# Minibinder substitutions against a bacterial polymerase beta nucleotidyltransferase domain

A loop proline, followed directly by a tyrosine and a phenylalanine, lies at the centre of this site on a bacterial polymerase beta nucleotidyltransferase domain-containing protein. A 94-residue minibinder covers it with a sheet of five strands. The structures and the effects described here are all computational predictions, judged at the interface rather than measured.

Target sequence: MYGLLDKDIDYIIDALNKFPQIEKGIIFGSRAMGNYKKGSDIDLAIIGGKITNNVLYDLHDYINEIYPLPYFFDILYYDDIINENLKKHIDDFGKIVYERN

Starting binder: MSLEELAEEIAKALERKYKDLLKGYKLADVDARYVKLRSKSEPVLYAFYVFEDKNDDAIIIRVSLDEDNNITLVIYDSKKGEYVMIKMNYKELQ

Co-folded model of the target and the binder:
Amino acid sequence: MYGLLDKDIDYIIDALNKFPQIEKGIIFGSRAMGNYKKGSDIDLAIIGGKITNNVLYDLHDYINEIYPLPYFFDILYYDDIINENLKKHIDDFGKIVYERN
Amino acid sequence: MSLEELAEEIAKALERKYKDLLKGYKLADVDARYVKLRSKSEPVLYAFYVFEDKNDDAIIIRVSLDEDNNITLVIYDSKKGEYVMIKMNYKELQ
């Protein structure tokens, strides 16, 4: 799904779950729209409370160092998005892959 | 050495070292960038190589190379649906 294996999604879920501030993870961009290439980045928006730049950097480091995923990750915090077209894209085409219960 | 020159050298080294794996595949895409990781004092090279065969199967190799010449490879083979992670020093790749 999204050009990713089920185990790829499981690794992303596991990574996001390590950060209690993160409440949702949303795949967007070409993978959510179905127009991706084999080497396309994973565009990932995160939603949650008190998500600092340190949380974003730690997540990026964690997913690159701990999980053997053969993809670049473009990780951003939804509440920091200023560009309304990008925000609307995520709202309209984003696919929720993680939700904290 | 420029980022482009380093990425090209690594591509050539991968093609030599993994010649049998890559038989029938052609390099279709390269993306390389320096990434600042909090765990590292200097930026780390991350390079992605997409090799494709005539049947649209792919071998994707992710390379990281740090300031101490530590390399981590992640090799995805679409025919197997598997990843393998291999760690080495850059001199072992060359």

That proline, target P70, meets binder F48, R62, V74, Y76 and Y83. Nearby, binder R33 pairs with target D41, and a binder loop rests on the target helix spanning N54 to I66. Each candidate is built on and compared with the baseline, the best design so far.

## Y76F

Y76F, on binder strand 4, is predicted to be harmless but brings no gain. The ring still rests on target P70 and now also meets L5. The tyrosine hydroxyl appears dispensable, though the baseline keeps it.

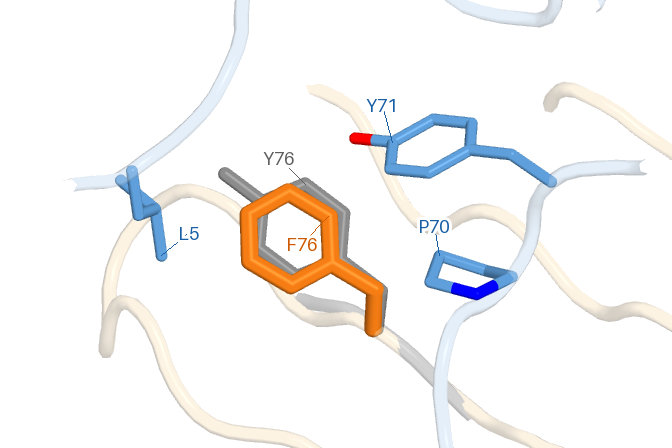
Y76F beside target L5, P70 and Y71, with the old side chain in gray, the new one in orange and target residues in blue. In every panel, a dashed line is a polar contact in that particular model; the text counts only contacts that most of the models share.

## Y46K + V74L + M85F

Together, Y46K + V74L + M85F give a predicted loss. In the baseline, binder Y46 lies against target N64 and F72 and hydrogen bonds to E65, while binder V74 covers target P68 to P70 and binder M85 touches P68. The candidate cannot be placed reliably on the target, and no single substitution can be blamed.

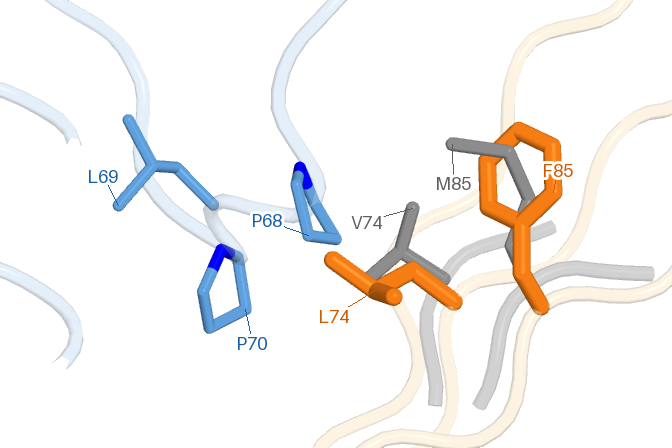
V74L and M85F with target P68, L69 and P70.

## G81N

The prediction for G81N is neutral, so glycine stays. On binder strand 5, it only grazes target L5 and K7. Asparagine reaches L5 properly, but the added contact seems to count for little.

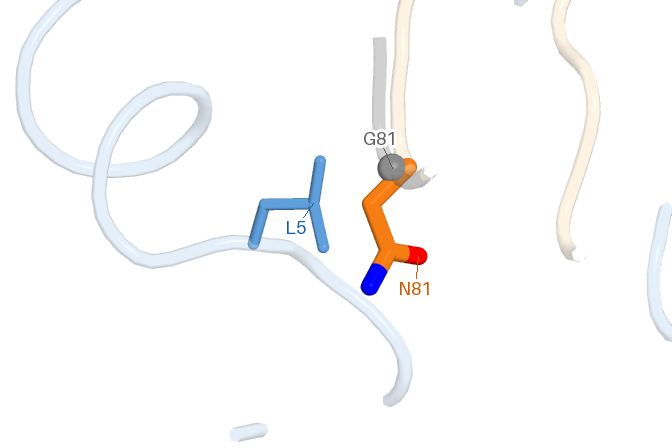
G81N next to target L5.

## Y46E

Y46E is predicted to be harmful. It removes the strand 2 ring that contacts target N64, E65 and F72, and the modelled complex becomes uncertain. Glutamate could be repelled by target E65, but lysine here was also part of a loss, so the missing aromatic surface is the explanation that suits both.

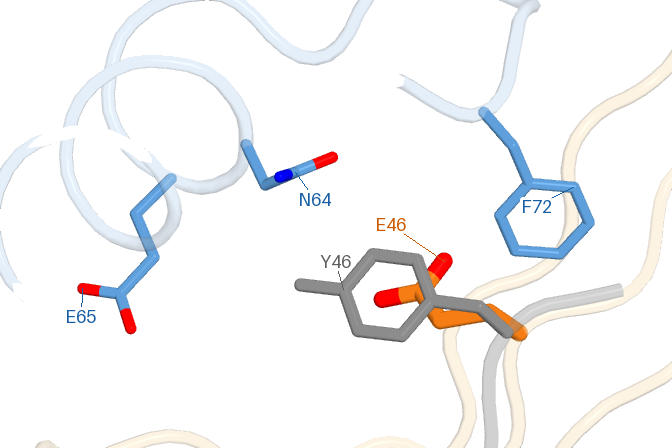
Y46E with target N64, E65 and F72.

## D31S + L37F + R62E

A large predicted loss follows D31S + L37F + R62E. Beforehand, binder D31 sits near the like-charged target D41, binder L37 leans on target D61 and E65, and binder R62 hydrogen bonds to the backbone of target N64. Glutamate cannot donate that bond, which may contribute, but with combined substitutions and no dependable placement the cause stays open.

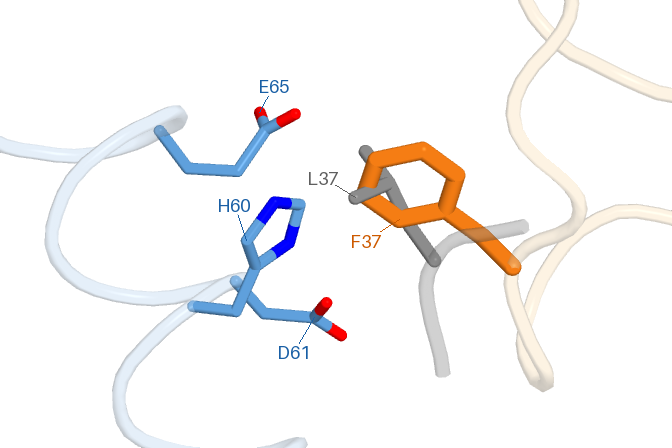
L37F, laid onto the earlier design's pose, with target H60, D61 and E65.

## Y83E

Y83E brings a predicted gain and enters the baseline. On strand 5, the tyrosine touches target K7, D8 and P70 and hydrogen bonds to D8. Glutamate instead lies against target L5, K7 and P70, with its charge close to that of D8.

Elsewhere, binder R62 adds a hydrogen bond to the backbone of target L69 and binder Y76 reaches target L5, while binder L37 and Y46 lose contacts with target E65. The local charges do not readily explain the gain. A smaller side chain may let the sheet settle better on the proline loop.

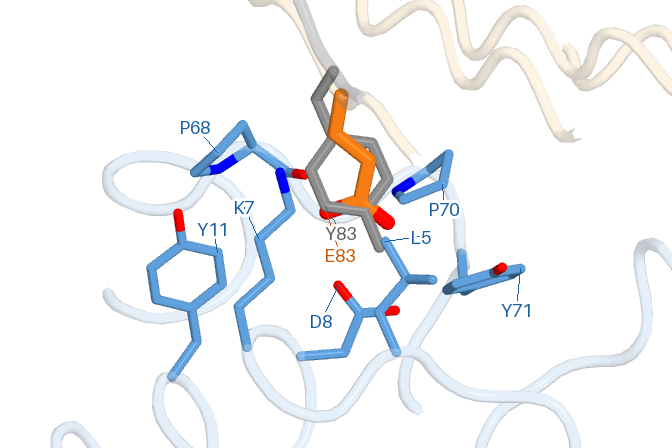
Y83E among target L5, K7, D8 and P70.

## R33L

With R33L, the predicted loss is large. On strand 1, arginine forms a salt bridge with target D41 and lies against F72. Leucine offers neither the charge nor the reach, and no trustworthy arrangement of the complex emerges, suggesting that this arginine helps anchor the binder.

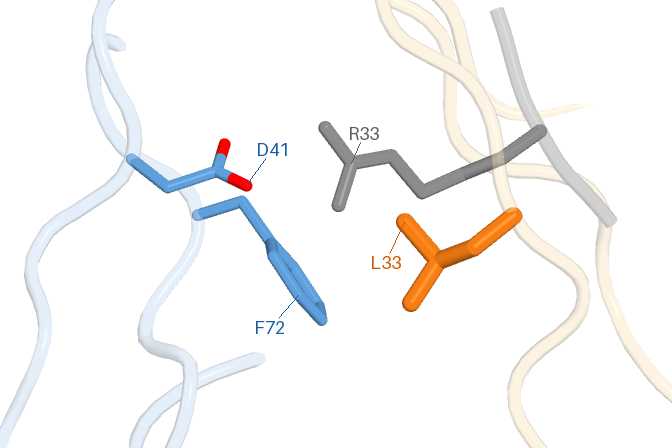
R33L with target D41 and F72.

## R38S

R38S is predicted to be harmless, leaving the baseline as it is. This binder loop arginine contacts target N54, Y57 and D61 and forms a salt bridge with D58. Serine just hydrogen bonds to D58, so the arginine's extensive contacts appear to be worth less than they look.

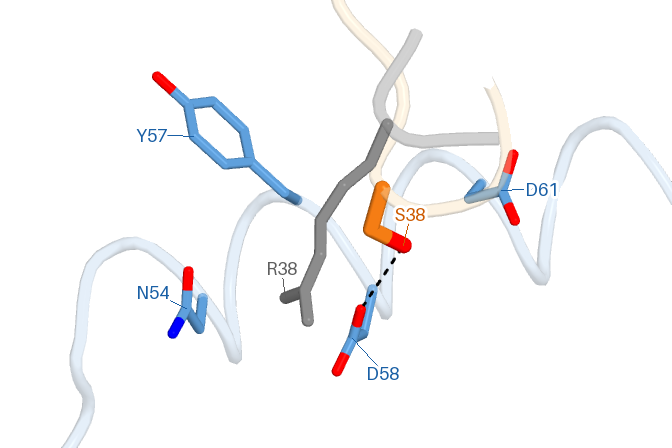
R38S facing target N54, Y57, D58 and D61.

## L37I + R38K + E83R

The combination L37I + R38K + E83R is predicted to be harmful. Binder I37 still touches target D61, and the new lysine keeps the salt bridge to target D58. Binder R83 pairs with target D8 and hydrogen bonds to the P68 backbone, but binder R62 comes away from target P70. An attractive new charge pair evidently does not guarantee a better design.

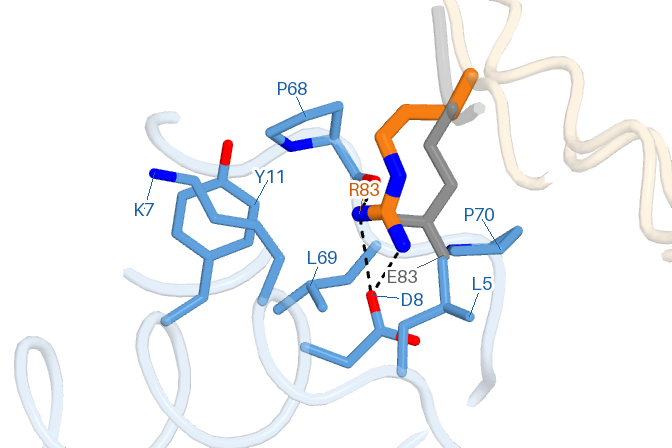
E83R with target K7, D8, P68 and P70.

## L37I + V50S + V74M

L37I + V50S + V74M amounts to a predicted loss. Binder I37 and S50 make only glancing contact with target D61 and K38, respectively, while binder M74 still covers target P68 to P70. Binder Y46 gains contacts, but binder F48 leaves target P70 and Y71 for G39. That shift away from the centre may be the cost, although no substitution is isolated.

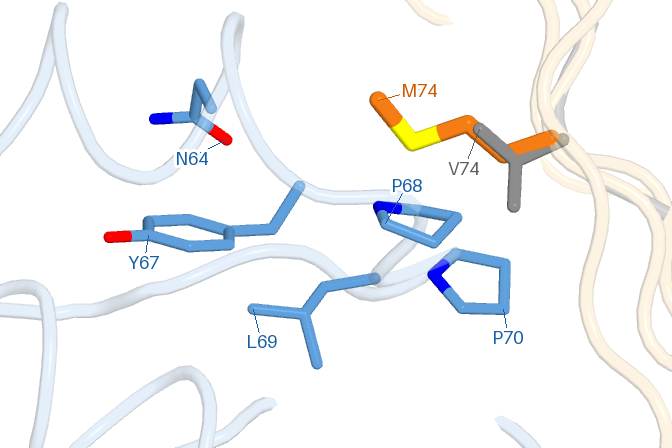
V74M with target N64, Y67, P68, L69 and P70.

## S39H

S39H makes no appreciable predicted difference and is not kept. In the current baseline, this loop serine hydrogen bonds to target E65 and, through its backbone, to D61. Histidine merely brushes D61, another hint that this binder loop tolerates losing polar contacts.

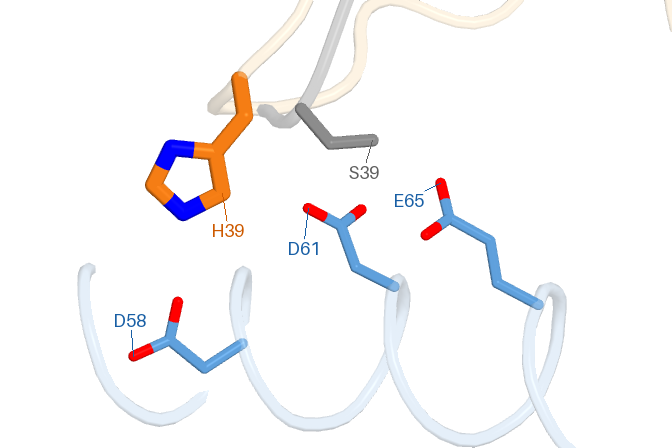
S39H near target D58, D61 and E65.

## V35L + K40I + D56A

V35L + K40I + D56A is predicted to be very harmful. In the baseline, binder V35 touches target F72, binder D56 forms a salt bridge with target K38, and binder K40 has no lasting partner. Crowding at F72 or removal of the charge pair could be responsible, but the candidate's position is too uncertain to tell.

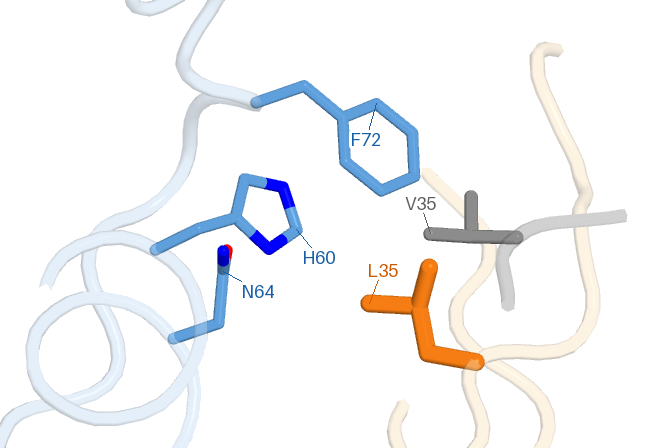
V35L with target H60, N64 and F72.

## V74L

On its own, V74L produces a large predicted loss. The strand 4 valine fits against target P68, L69 and P70, whereas the leucine candidate finds no convincing fit. Every candidate with leucine or methionine here fares worse than its baseline, which suggests room for only a compact side chain.

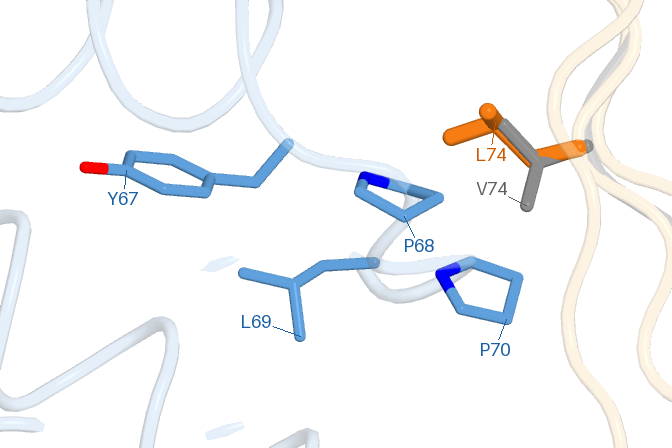
V74L against target Y67, P68, L69 and P70.

## E83Q

E83Q comes out as a predicted loss. Glutamine removes the like-charge pairing with target D8 and hydrogen bonds to D8 and the P68 backbone, although it no longer touches L5. Binder Y46 gains contacts, and binder E52 stops resting on target K38. Glutamate thus outranks both tyrosine and glutamine here, for reasons the contacts leave unclear.

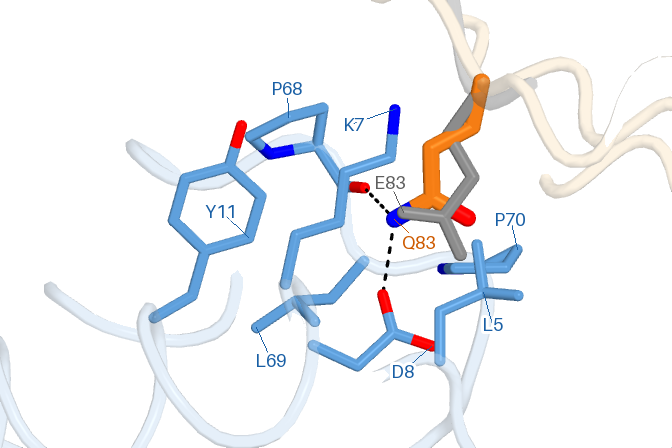
E83Q among target L5, K7, D8, P68 and P70.

## R62K

R62K yields a large predicted gain and is carried forward. Like arginine, lysine on strand 3 hydrogen bonds to the backbone of target N64 and L69 and lies against P70. The differences appear nearby: binder L37 regains target E65, and binder Y46 regains E65 and F72. The slimmer amine may satisfy the same backbone carbonyls while letting its neighbours sit closer.

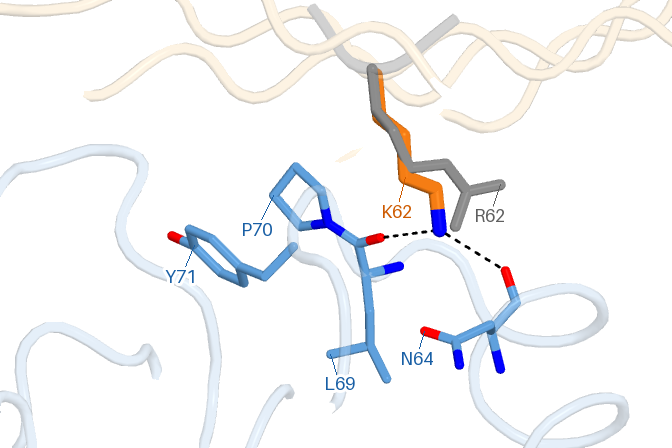
R62K with target N64, L69, P70 and Y71.

## R33P + F48Y + D56L

Taken together, R33P + F48Y + D56L are predicted to be harmful. Binder Y48 keeps the ring contacts with target P70 to F72 and adds a hydrogen bond to N64. However, binder P33 gives up target D41 and F72, and binder L56 cannot pair with target K38.

New salt bridges from binder E52 and D57 to target K37 and K38 do not make up the difference. Given the R33L result, the missing arginine is a likely contributor, and proline is also generally ill suited to a strand.

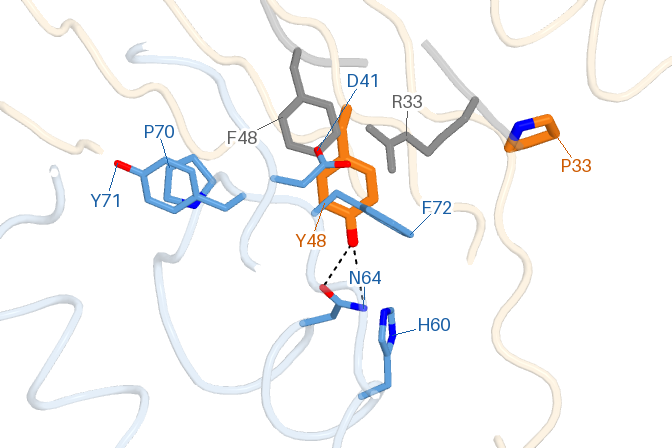
F48Y and R33P with target D41, N64, P70, Y71 and F72.

## S64T + S78E + G81E

S64T + S78E + G81E is predicted to be helpful, and all three join the baseline. Binder E78, in a loop, forms a new salt bridge with target K38, binder E81 rests on target L5, and binder T64 has no consistent contact. Meanwhile, binder E52 and D56 lose their salt bridges to target K38, and binder Y46 loses its bond to target E65. The new acid may be a better-placed partner for the lysine, but the gain belongs to the set.

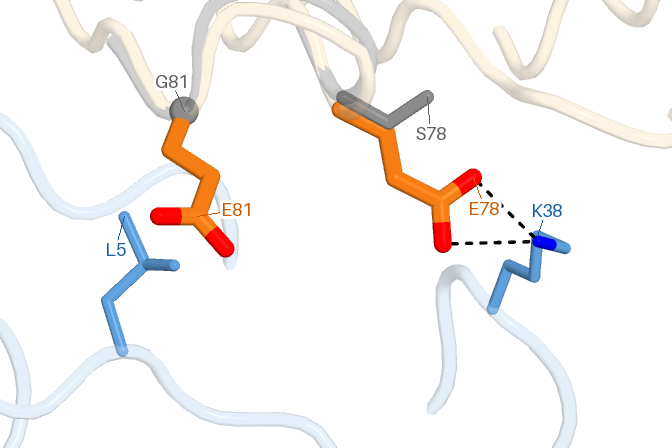
G81E and S78E with target L5 and K38.

## M85E

For M85E, the prediction is a loss. Methionine on strand 5 spans target Y67 and P68, while glutamate touches only P68. Although binder V50 and E83 pick up contacts, a carboxylate is probably a poor match for this largely nonpolar patch.

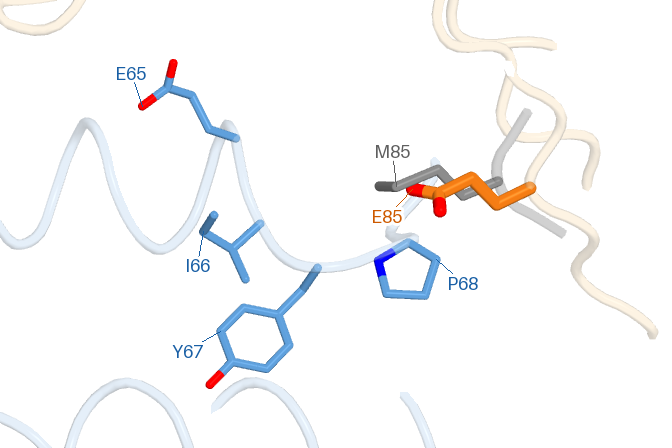
M85E beside target E65, I66, Y67 and P68.

## R38P

R38P is predicted to be neutral and is not adopted. Proline retains only the contact with target Y57, with mixed gains and losses elsewhere in the interface. As with serine, the result suggests that the arginine's polar network is optional.

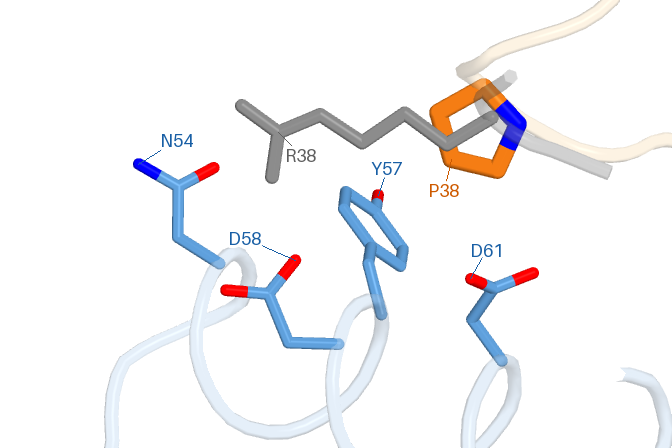
R38P facing target N54, Y57, D58 and D61.

## R62K + S64T + S78E + G81E + Y83E

The best design overall carries R62K + S64T + S78E + G81E + Y83E. It shows a large predicted gain over the start, and its interface is modelled with confidence.

Final binder: MSLEELAEEIAKALERKYKDLLKGYKLADVDARYVKLRSKSEPVLYAFYVFEDKNDDAIIIKVTLDEDNNITLVIYDEKKEEEVMIKMNYKELQ

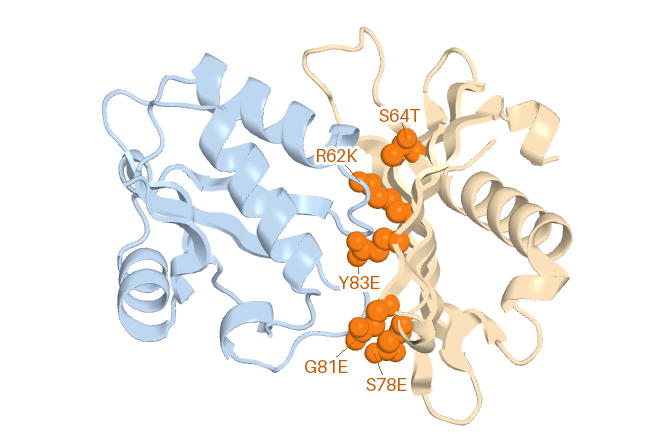
The whole final complex, with the target in pale blue, the binder in pale orange and side chains that differ from the start as orange spheres.

## What this target wants from a binder

The predictions favor a close fit around target P68 to F72. On the binder, that means a compact valine at 74, aromatic rings at 46, 48 and 76, and a nonpolar side chain such as methionine at 85. Lysine is strongly preferred over arginine at binder position 62, where it bonds to the target backbone.

Around that core, they favor binder R33 against target D41 and F72, and glutamate at binder position 83 despite the nearby target D8. Binder E78, facing target K38, and binder E81, on target L5, are supported only as a set with T64. Binder loop positions 38 and 39 tolerate the single substitutions tried.

The changes to avoid, on these predictions, are extra bulk at binder position 74, a charge at 46, an acid at 85 and removal of the arginine at 33. An added hydrogen bond or salt bridge is not enough on its own to signal stronger predicted binding.